# Substitutions in a minibinder against an abortive infection protein

The target was an abortive infection family protein from Lactobacillaceae.

Target sequence: MNLKQPPKVLVDPAEIMNIGYVKKILNNAKEDLLNNDLDSVVTKSRTIIETVFIAILRKHQIDFKENGDIGHYRSLVNKTLGMKPDNRWDKNVSSLISGLNKIVDSITTMRNINSDSHGSSNRVKINEAEAELILNSAVNISVYSLRVDGRKEKIVLILRKHPTNEI

Starting binder: SRSEFAKSLNTIIEGQIDIAIAAHIIENGEEPTPEELAEIFVSLGLNAASRVERFIETYKKDEKFGDIFSDPKAILEAFEKARRERQ

Computed backbone of the complex, before any changes:
Amino acid sequence: MNLKQPPKVLVDPAEIMNIGYVKKILNNAKEDLLNNDLDSVVTKSRTIIETVFIAILRKHQIDFKENGDIGHYRSLVNKTLGMKPDNRWDKNVSSLISGLNKIVDSITTMRNINSDSHGSSNRVKINEAEAELILNSAVNISVYSLRVDGRKEKIVLILRKHPTNEI
Amino acid sequence: SRSEFAKSLNTIIEGQIDIAIAAHIIENGEEPTPEELAEIFVSLGLNAASRVERFIETYKKDEKFGDIFSDPKAILEAFEKARRERQ
């Protein structure tokens, strides 16, 4: 028996991939910016990335443990989406993938720094521009991953269509 | 600490720069000009020449993109022009 498409109960991939759920989290994060709740913006930025990676892995029926390890989700997503090519564009694609990995790893590290320090002076005061940059970067990673998963756009065209100014 | 947070922010910006340069080369088949690189910096929201200068120094040492950053003066002049035109 061939296991086919996900059940109907799943949200239409176009709605999720057209960022319906991510858009809701993004709108909530924008409200957090207005309310100066900047730590929540960083948390929601991580949640956006994690949610999208898990959705991609579930769509492809990848066997993984949901243990909060975003770095592991990223590695599996890169493998699943064929983002480790060694064809004629390997150097520049490697640079692109390295840039994506830098952003994901940095967002993950920021959360750990804010929550896992050795003293009461561990909470870092961040400003609105810094929080907005983090959020924009998380959205870009998420949109890029969803578009590659949809196989509707070339990697380069997807990045060109979604610059950081679309918050 | 604040300094650890600042390093993470700079790493995010470097990731965005890496992506933008790589995407440009993949799409166009050639390296960005100083003017095109300046547009990348402006589109990423870099509004201070001193900050752009620090990234130029970082990438000038990086073998991967070193030739693109071989003329820092041209890039900074293009950045100031592009920033002014956005204002």

All structures and outcomes here reflect a computer model's view of the interface, and none was measured in a laboratory.

## Mutant 1

The substitutions were Glu4Ala, Phe5Met, Ala23Ile and Lys64Glu. On the binder's first helix, Phe5 had rested against target Met110, Val124, Ile126, Glu130 and Ile134. The other three residues had only grazed the target.

The mutant ranked far worse than the parent sequence, and no reliable complex was predicted. Losing an aromatic ring from a largely hydrophobic patch was one plausible cause.

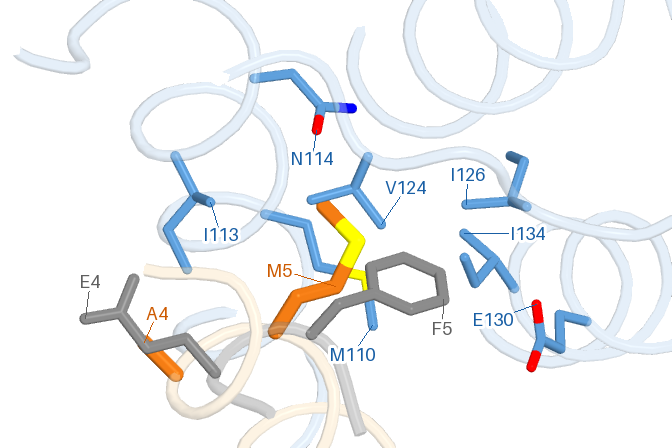
Phe5Met and Glu4Ala, overlaid on the parent pose near target Met110, Ile113 and Ile126, with old side chains gray, new ones orange and target residues blue. Each close-up shows one of several predicted models, with close polar atoms joined by dashes; a bond that most other predictions lack is treated as absent in the text.

## Mutant 2

Arg2Glu was paired with Ser8Arg. Arg2 had formed a salt bridge with target Glu130 and a hydrogen bond to the Lys125 backbone, while Ser8 had touched target Met110.

Predicted affinity fell sharply. Arg8 reached target Ser106 and hydrogen-bonded to Thr109, but Glu2 merely touched target Val124, and Phe5 lost target Ile134. Charge reversal near the acidic Glu130 probably contributed.

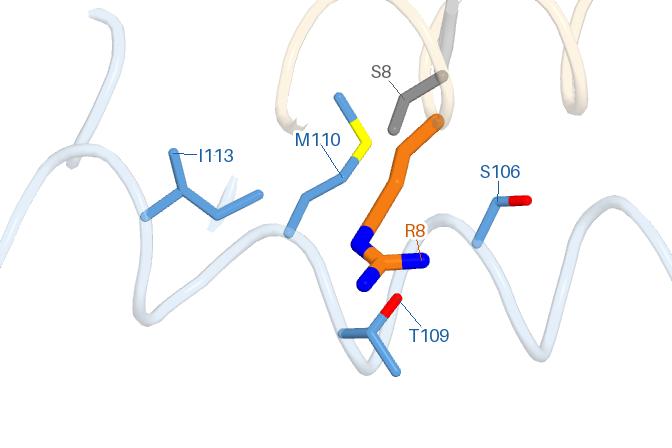
Ser8Arg beside target Ser106, Thr109 and Met110.

## Mutant 3

This mutant combined Gln16Thr, Ile26Leu and Ser43Met. Gln16 had touched target Ile103 and hydrogen-bonded to Ser137, and Ile26 had lain against target Asn92, Val93 and Val156. Ser43, on the second helix, had no consistent contact.

It was predicted to bind worse. The binder shifted, with Met43 meeting target Leu10 and Leu26 lying on target Asn92 and Leu96. Thr16 kept the hydrogen bond, but target Ile103 lost this partner and Ile134 lost Phe5, which may have outweighed the gains.

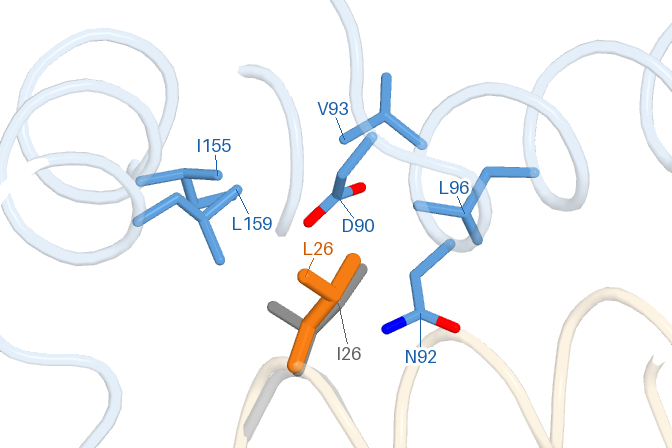
Ile26Leu near target Asn92, Val93 and Leu96, with the parent overlaid on the new pose.

## Mutant 4

Arg2Thr, Gln16Ile and Lys64Tyr came next. Arg2 and Gln16 had made polar links to target Glu130 and Ser137, respectively. Lys64, in a binder loop, had brushed target Lys91, Ser95 and Ser98.

The ranking was far worse, and the binder could not be placed with confidence. Threonine cannot form a salt bridge, nor isoleucine a side-chain hydrogen bond, so two anchors may have gone together.

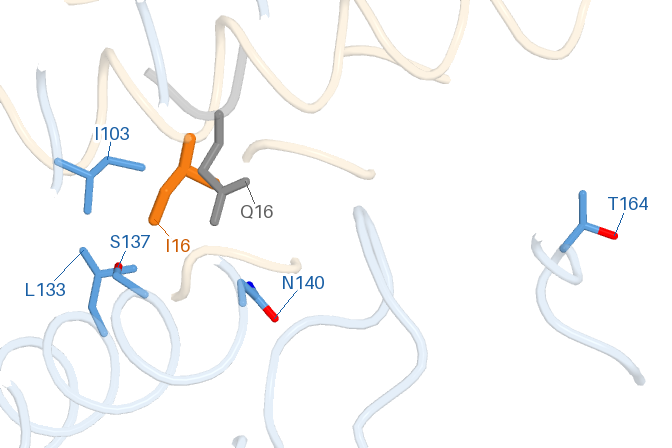
Gln16Ile near target Ile103, Leu133 and Ser137.

## Mutant 5

Phe5Arg, Thr11Lys, Asp18Gln and Ile26Ser spanned the first helix. Phe5 and Ile26 had supplied nonpolar contacts at opposite ends. Thr11 had touched target Lys102, with which Asp18 had formed a salt bridge.

Predicted affinity dropped steeply, and no dependable pose emerged. Making both ends polar probably removed packing that had held the helix down.

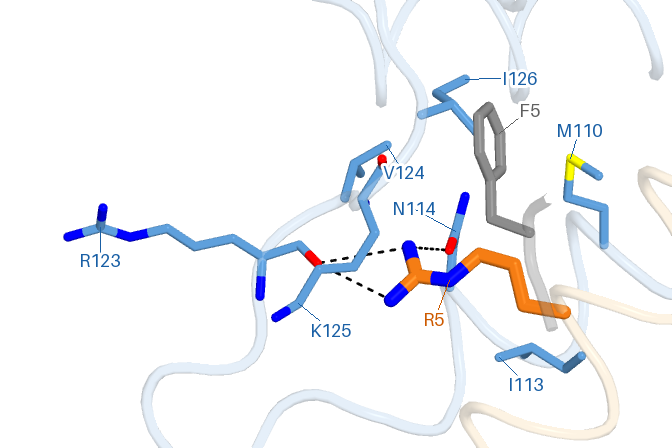
Phe5Arg near target Met110, Val124 and Ile126.

## Mutant 6

The changes were Arg2Asp, Phe5Ile, Ser43Leu and Lys64Arg. Arg2 and Phe5 had both engaged the region around target Glu130, whereas Ser43 and Lys64 had made little or no contact.

This combination ranked far worse. Asp2 bonded to the target's Val124 backbone and Arg64 to its Ser95, but the salt bridge was gone and Ile5 touched only target Ile113. A shorter, branched side chain apparently could not cover the ring's patch.

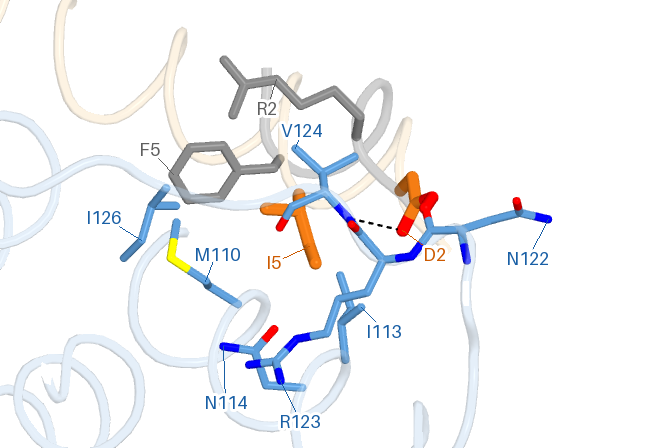
Phe5Ile and Arg2Asp near target Ile113, Arg123 and Val124.

## Mutant 7

Glu4Asp and Ala22Asp accompanied Leu44Tyr. Ala22 had fitted against target Asn92, Ser95 and Leu96. Glu4 had skimmed target Ile113, and Leu44 had no regular partner.

The mutant was predicted to bind much worse, without a credible pose. Burying a carboxylate beside target Leu96 would be costly, although the bulky Tyr44 might also have disturbed the binder's fold.

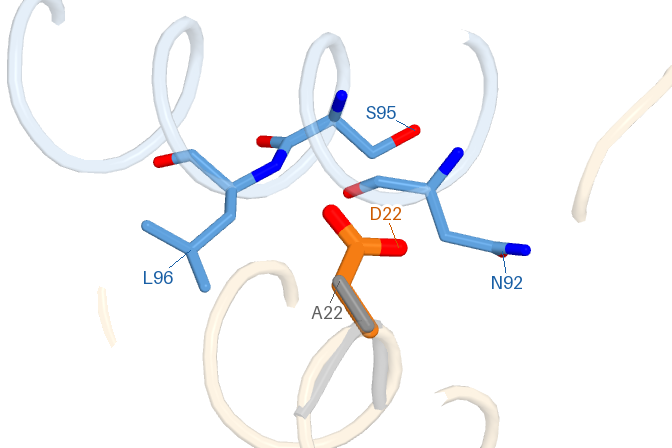
Ala22Asp, overlaid on the parent pose beside target Asn92, Ser95 and Leu96.

## Mutant 8

Phe5Met, Leu9Tyr and Ile12Leu altered successive helical turns. All three original residues had touched target Met110. Phe5 and Leu9 had also met target Glu130 and Ile134, and Ile12 had met target Ile103 and Ser106.

It ranked worse than the parent sequence. Leu12 picked up target Ile107, Leu133 and Ile134, but Met5 and Tyr9 both left Ile134, and Arg2 lost its salt bridge and hydrogen bond. Repacking seemingly dislodged the start of the helix.

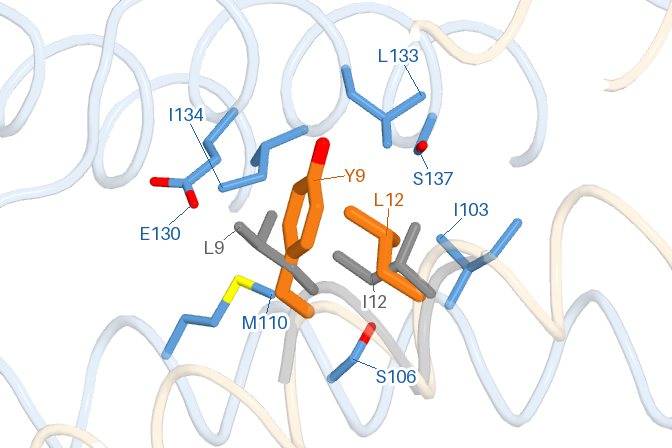
Ile12Leu and Leu9Tyr near target Met110, Leu133 and Ile134.

## Mutant 9

Phe5His was tested with Ala22Ser. Phe5 had covered the patch around target Met110, and Ala22 had adjoined target Asn92, Ser95 and Leu96.

A large fall in predicted affinity followed. Ser22 hydrogen-bonded to the target backbone, but His5 retained only target Val124 and Ile126, and Arg2 lost both polar links. The smaller, more polar ring was the likelier cause.

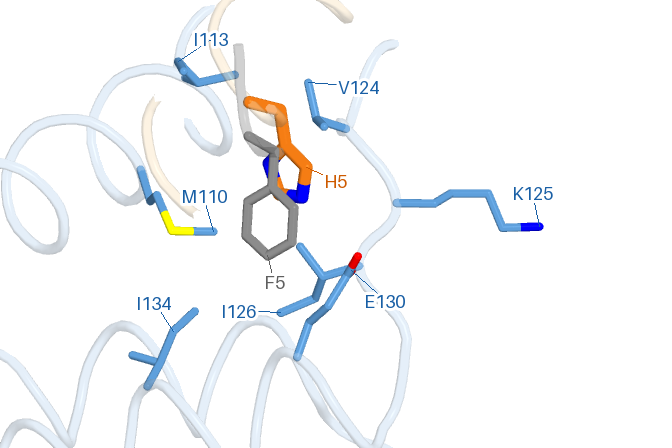
Phe5His near target Met110, Val124 and Ile126.

## Mutant 10

Here Ala22Ser was joined by Leu9Ile. Leu9 had contacted target Met110, Glu130 and Ile134, and Ala22 had sat beside target Leu96.

The pair ranked better and became the parent sequence. Ile9 kept its predecessor's partners and added target Leu133, suggesting that its branching suited this hydrophobic surface. Ser22 lay against target Asn92 and Leu96. Serine was evidently tolerable there, which strengthened the case against His5 in mutant 9.

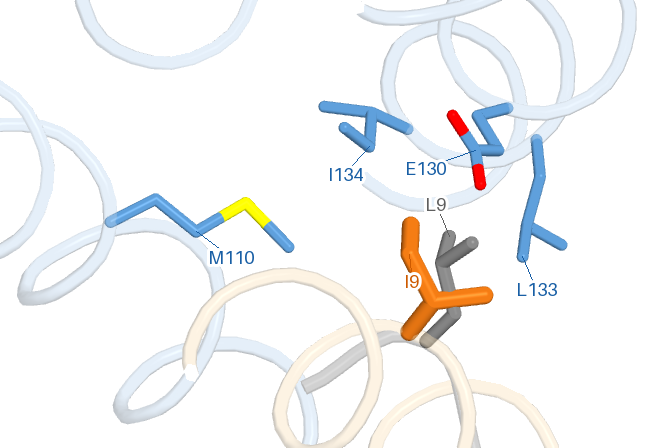
Leu9Ile among target Met110, Glu130, Leu133 and Ile134.

## Mutant 11

Ser8Leu and Gln16Arg enlarged two side chains. Ser8 had touched target Met110, while Gln16 had lain against target Ile103 and hydrogen-bonded to Ser137.

Binding was predicted to be much worse, and the model found no convincing placement. Crowding was possible, but the two substitutions could not be separated.

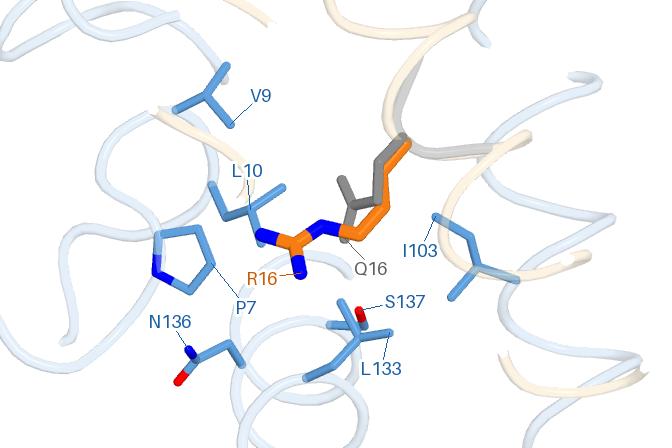
Gln16Arg, overlaid on the parent pose near target Ile103, Leu133 and Ser137.

## Mutant 12

This set comprised Thr11Arg, Asp18Gln, Ile19Val and Ile26Leu. Thr11 and Asp18 had engaged target Lys102, the latter through a salt bridge. Ile19 had covered target Gly99 and Leu100, and Ile26 target Asn92 and Val93.

Predicted affinity rose, and all four were carried forward. Gln18 hydrogen-bonded to target Ser95, Ser98 and Lys102, and Ser22 also bonded to Ser95. Val19 added target Leu96, Leu26 kept the same partners, and Arg11 made only glancing contact. An amide both donates and accepts hydrogen bonds, so the new network may have more than replaced the salt bridge.

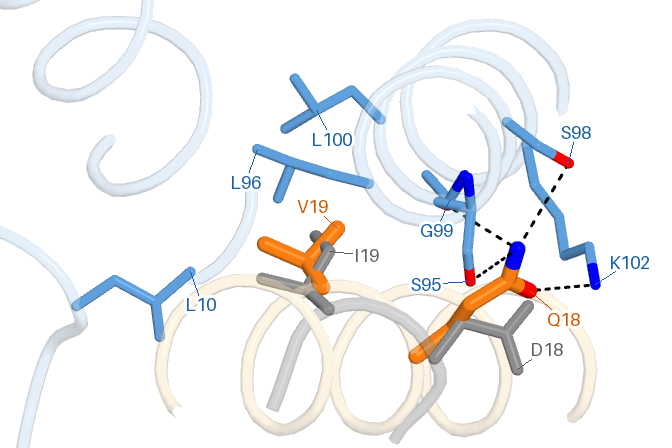
Ile19Val and Asp18Gln near target Ser95, Leu96, Ser98 and Lys102.

## Mutant 13

Gln16Arg, Ala23Leu and Lys64Tyr were introduced together. Gln16 had contacted target Ile103 and Ser137. Ala23 had only brushed target Leu10 and Leu96, and Lys64 target Ser95.

The mutant was predicted to bind better and replaced the parent sequence. Arg16 preserved the glutamine's contacts, including the hydrogen bond, and Leu23 settled against target Leu96. Tyr64 lay across target Lys91, Asn92 and Ser95, hydrogen-bonding to Asn92. Filling two underused sites probably helped. Arg16 and Tyr64 had each appeared in a poorly ranked mutant, so their effects seemed to depend on the surrounding sequence.

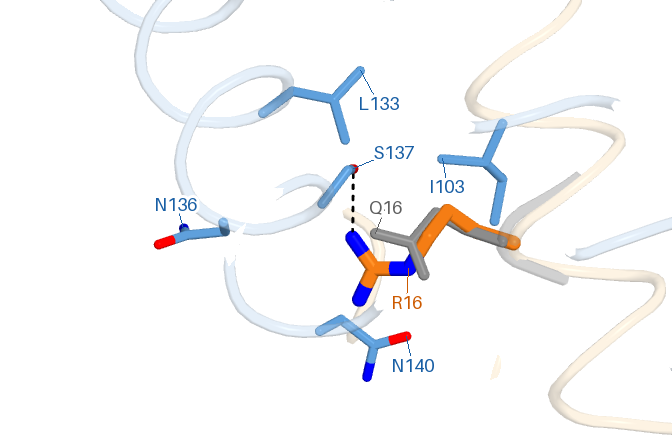
Gln16Arg near target Ile103, Ser137 and Asn140.

## Mutant 14

Arg11Gly was combined with Leu23Gln. Arg11 had lightly touched target Lys102 and Ser106, and Leu23 had rested on target Leu96.

The ranking fell a long way, with no trustworthy complex. Glycine tends to destabilize helices and glutamine is a poor partner for leucine, so either could have been responsible.

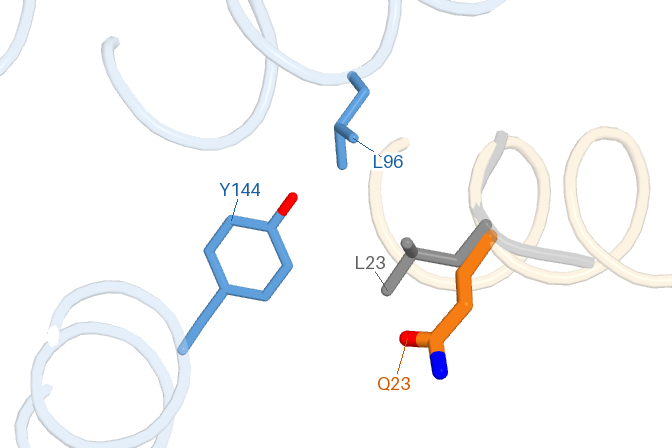
Leu23Gln, overlaid on the parent pose near target Leu96 and Tyr144.

## Mutant 15

The substitutions were Phe5Arg, Arg11Lys, Leu26Phe and Tyr64Phe. Phe5 had covered the target's Met110 patch, and Arg11 had been peripheral. Leu26 had touched target Asn92, Val93 and Leu159, while Tyr64 had hydrogen-bonded to Asn92.

This mutant ranked far worse and docked differently. Arg5 had no stable partner, Lys11 paired with target Asp37, Phe26 met target Ile19 and Ala55, and Phe64 lay near target Tyr21. Losing the Phe5 ring and the Tyr64 hydroxyl may have released the original site.

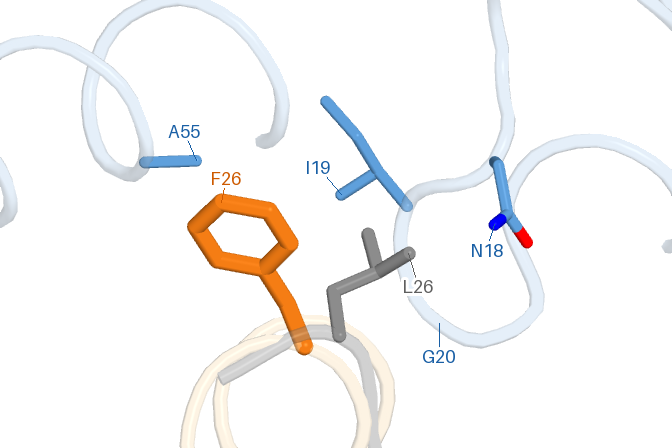
Leu26Phe near target Ile19 and Ala55, with the parent overlaid on the new pose.

## Mutant 16

Ser8Leu was tried with Glu27Lys and Phe65Leu. Ser8 had touched target Met110, Glu27 had no lasting contact, and Phe65, on the fourth helix, had grazed target Ser95.

Predicted affinity fell markedly. Lys27 and Leu65 found no steady partners. Leu8 added target Ser106 and Thr109, yet Ile12 lost target Ile107 and Arg16 lost packing against target Ser137. Bulk at position 8 may have wedged the helix away, consistent with mutants 2 and 11.

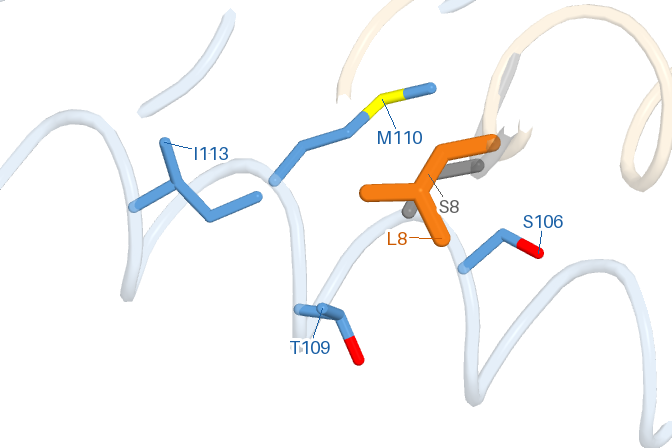
Ser8Leu beside target Ser106, Thr109 and Met110.

## Mutant 17

Val19Ile, Leu23Val, Leu26Glu and Tyr64Arg altered one end of the interface. Val19 and Leu23 had shared target Leu96, while Leu26 and Tyr64 had shared target Asn92.

It was predicted to bind far worse, and its placement was uncertain. A charge beside target Val93 and Leu159, together with loss of the tyrosine ring, was a plausible explanation.

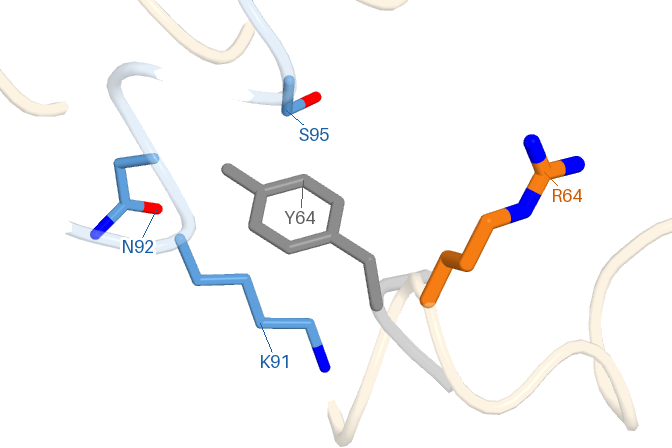
Tyr64Arg, overlaid on the parent pose beside target Lys91, Asn92 and Ser95.

## Mutant 18

Glu4Met, Ile12Ala, Ile25Val and Tyr64Asp were made together. Ile12 had contacted target Ser106, Ile107 and Leu133, and both Ile25 and Tyr64 had touched target Asn92. Glu4 had no persistent partner.

The result ranked far worse. The binder adopted another pose, with Val25 against target Gly20 and Tyr21, and Asp64 forming a salt bridge with target Lys44. Met4 and Ala12 made scant contact. Trimming three packing side chains probably left too little to hold the original site.

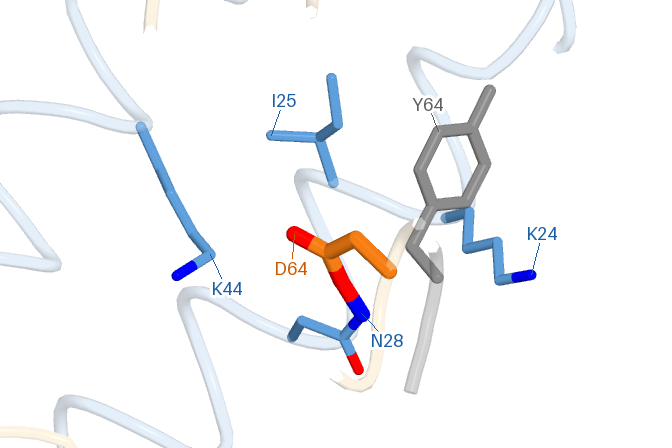
Tyr64Asp near target Lys24, Asn28 and Lys44, with the parent overlaid on the new pose.

## What the predictions favored

Mutant 13 was the best design, ranking far better than the start with a confidently predicted interface. It carried Leu9Ile, Thr11Arg, Gln16Arg, Asp18Gln, Ile19Val, Ala22Ser, Ala23Leu, Ile26Leu and Lys64Tyr.

Final binder: SRSEFAKSINRIIEGRIQVAISLHILENGEEPTPEELAEIFVSLGLNAASRVERFIETYKKDEYFGDIFSDPKAILEAFEKARRERQ

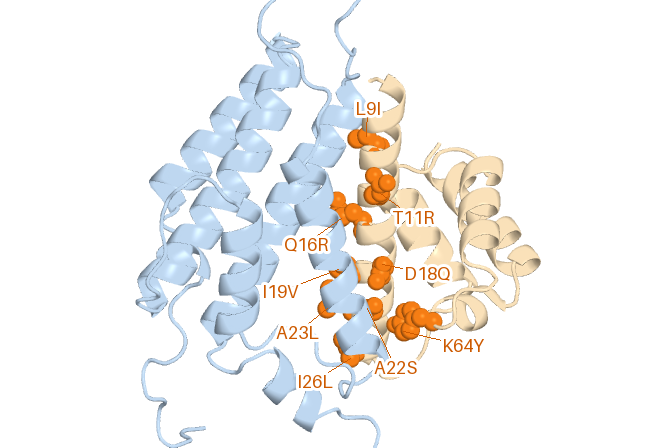
The final complex, with the target pale blue, the binder pale orange and side chains that differ from the start as orange spheres.

Because substitutions always came in groups, individual preferences remained inferences. The predictions favored one long helix held at both ends. At its start, Arg2 paired with target Glu130, while Phe5, Ile9, Ile12 and Ile13 covered the hydrophobic surface around target Met110, Leu133 and Ile134. In the middle, long polar side chains suited positions 16 and 18, bonding to target Ser137 and to Ser95, Ser98 and Lys102, respectively.

At the far end, the target's Val93, Leu96 and Leu100 were best matched by aliphatic residues at binder positions 19, 23 and 26, with a small serine at 22. Ile25 and the loop residue Tyr64 both met target Asn92, the tyrosine offering a ring for packing and a hydroxyl for hydrogen bonding.

The predictions argued against replacing Arg2 or Phe5, enlarging Ser8, cutting Ile12 back to alanine, making positions 23 or 26 polar, or placing an acid at 22 or 64. New contacts generally did not compensate when the existing anchors were lost.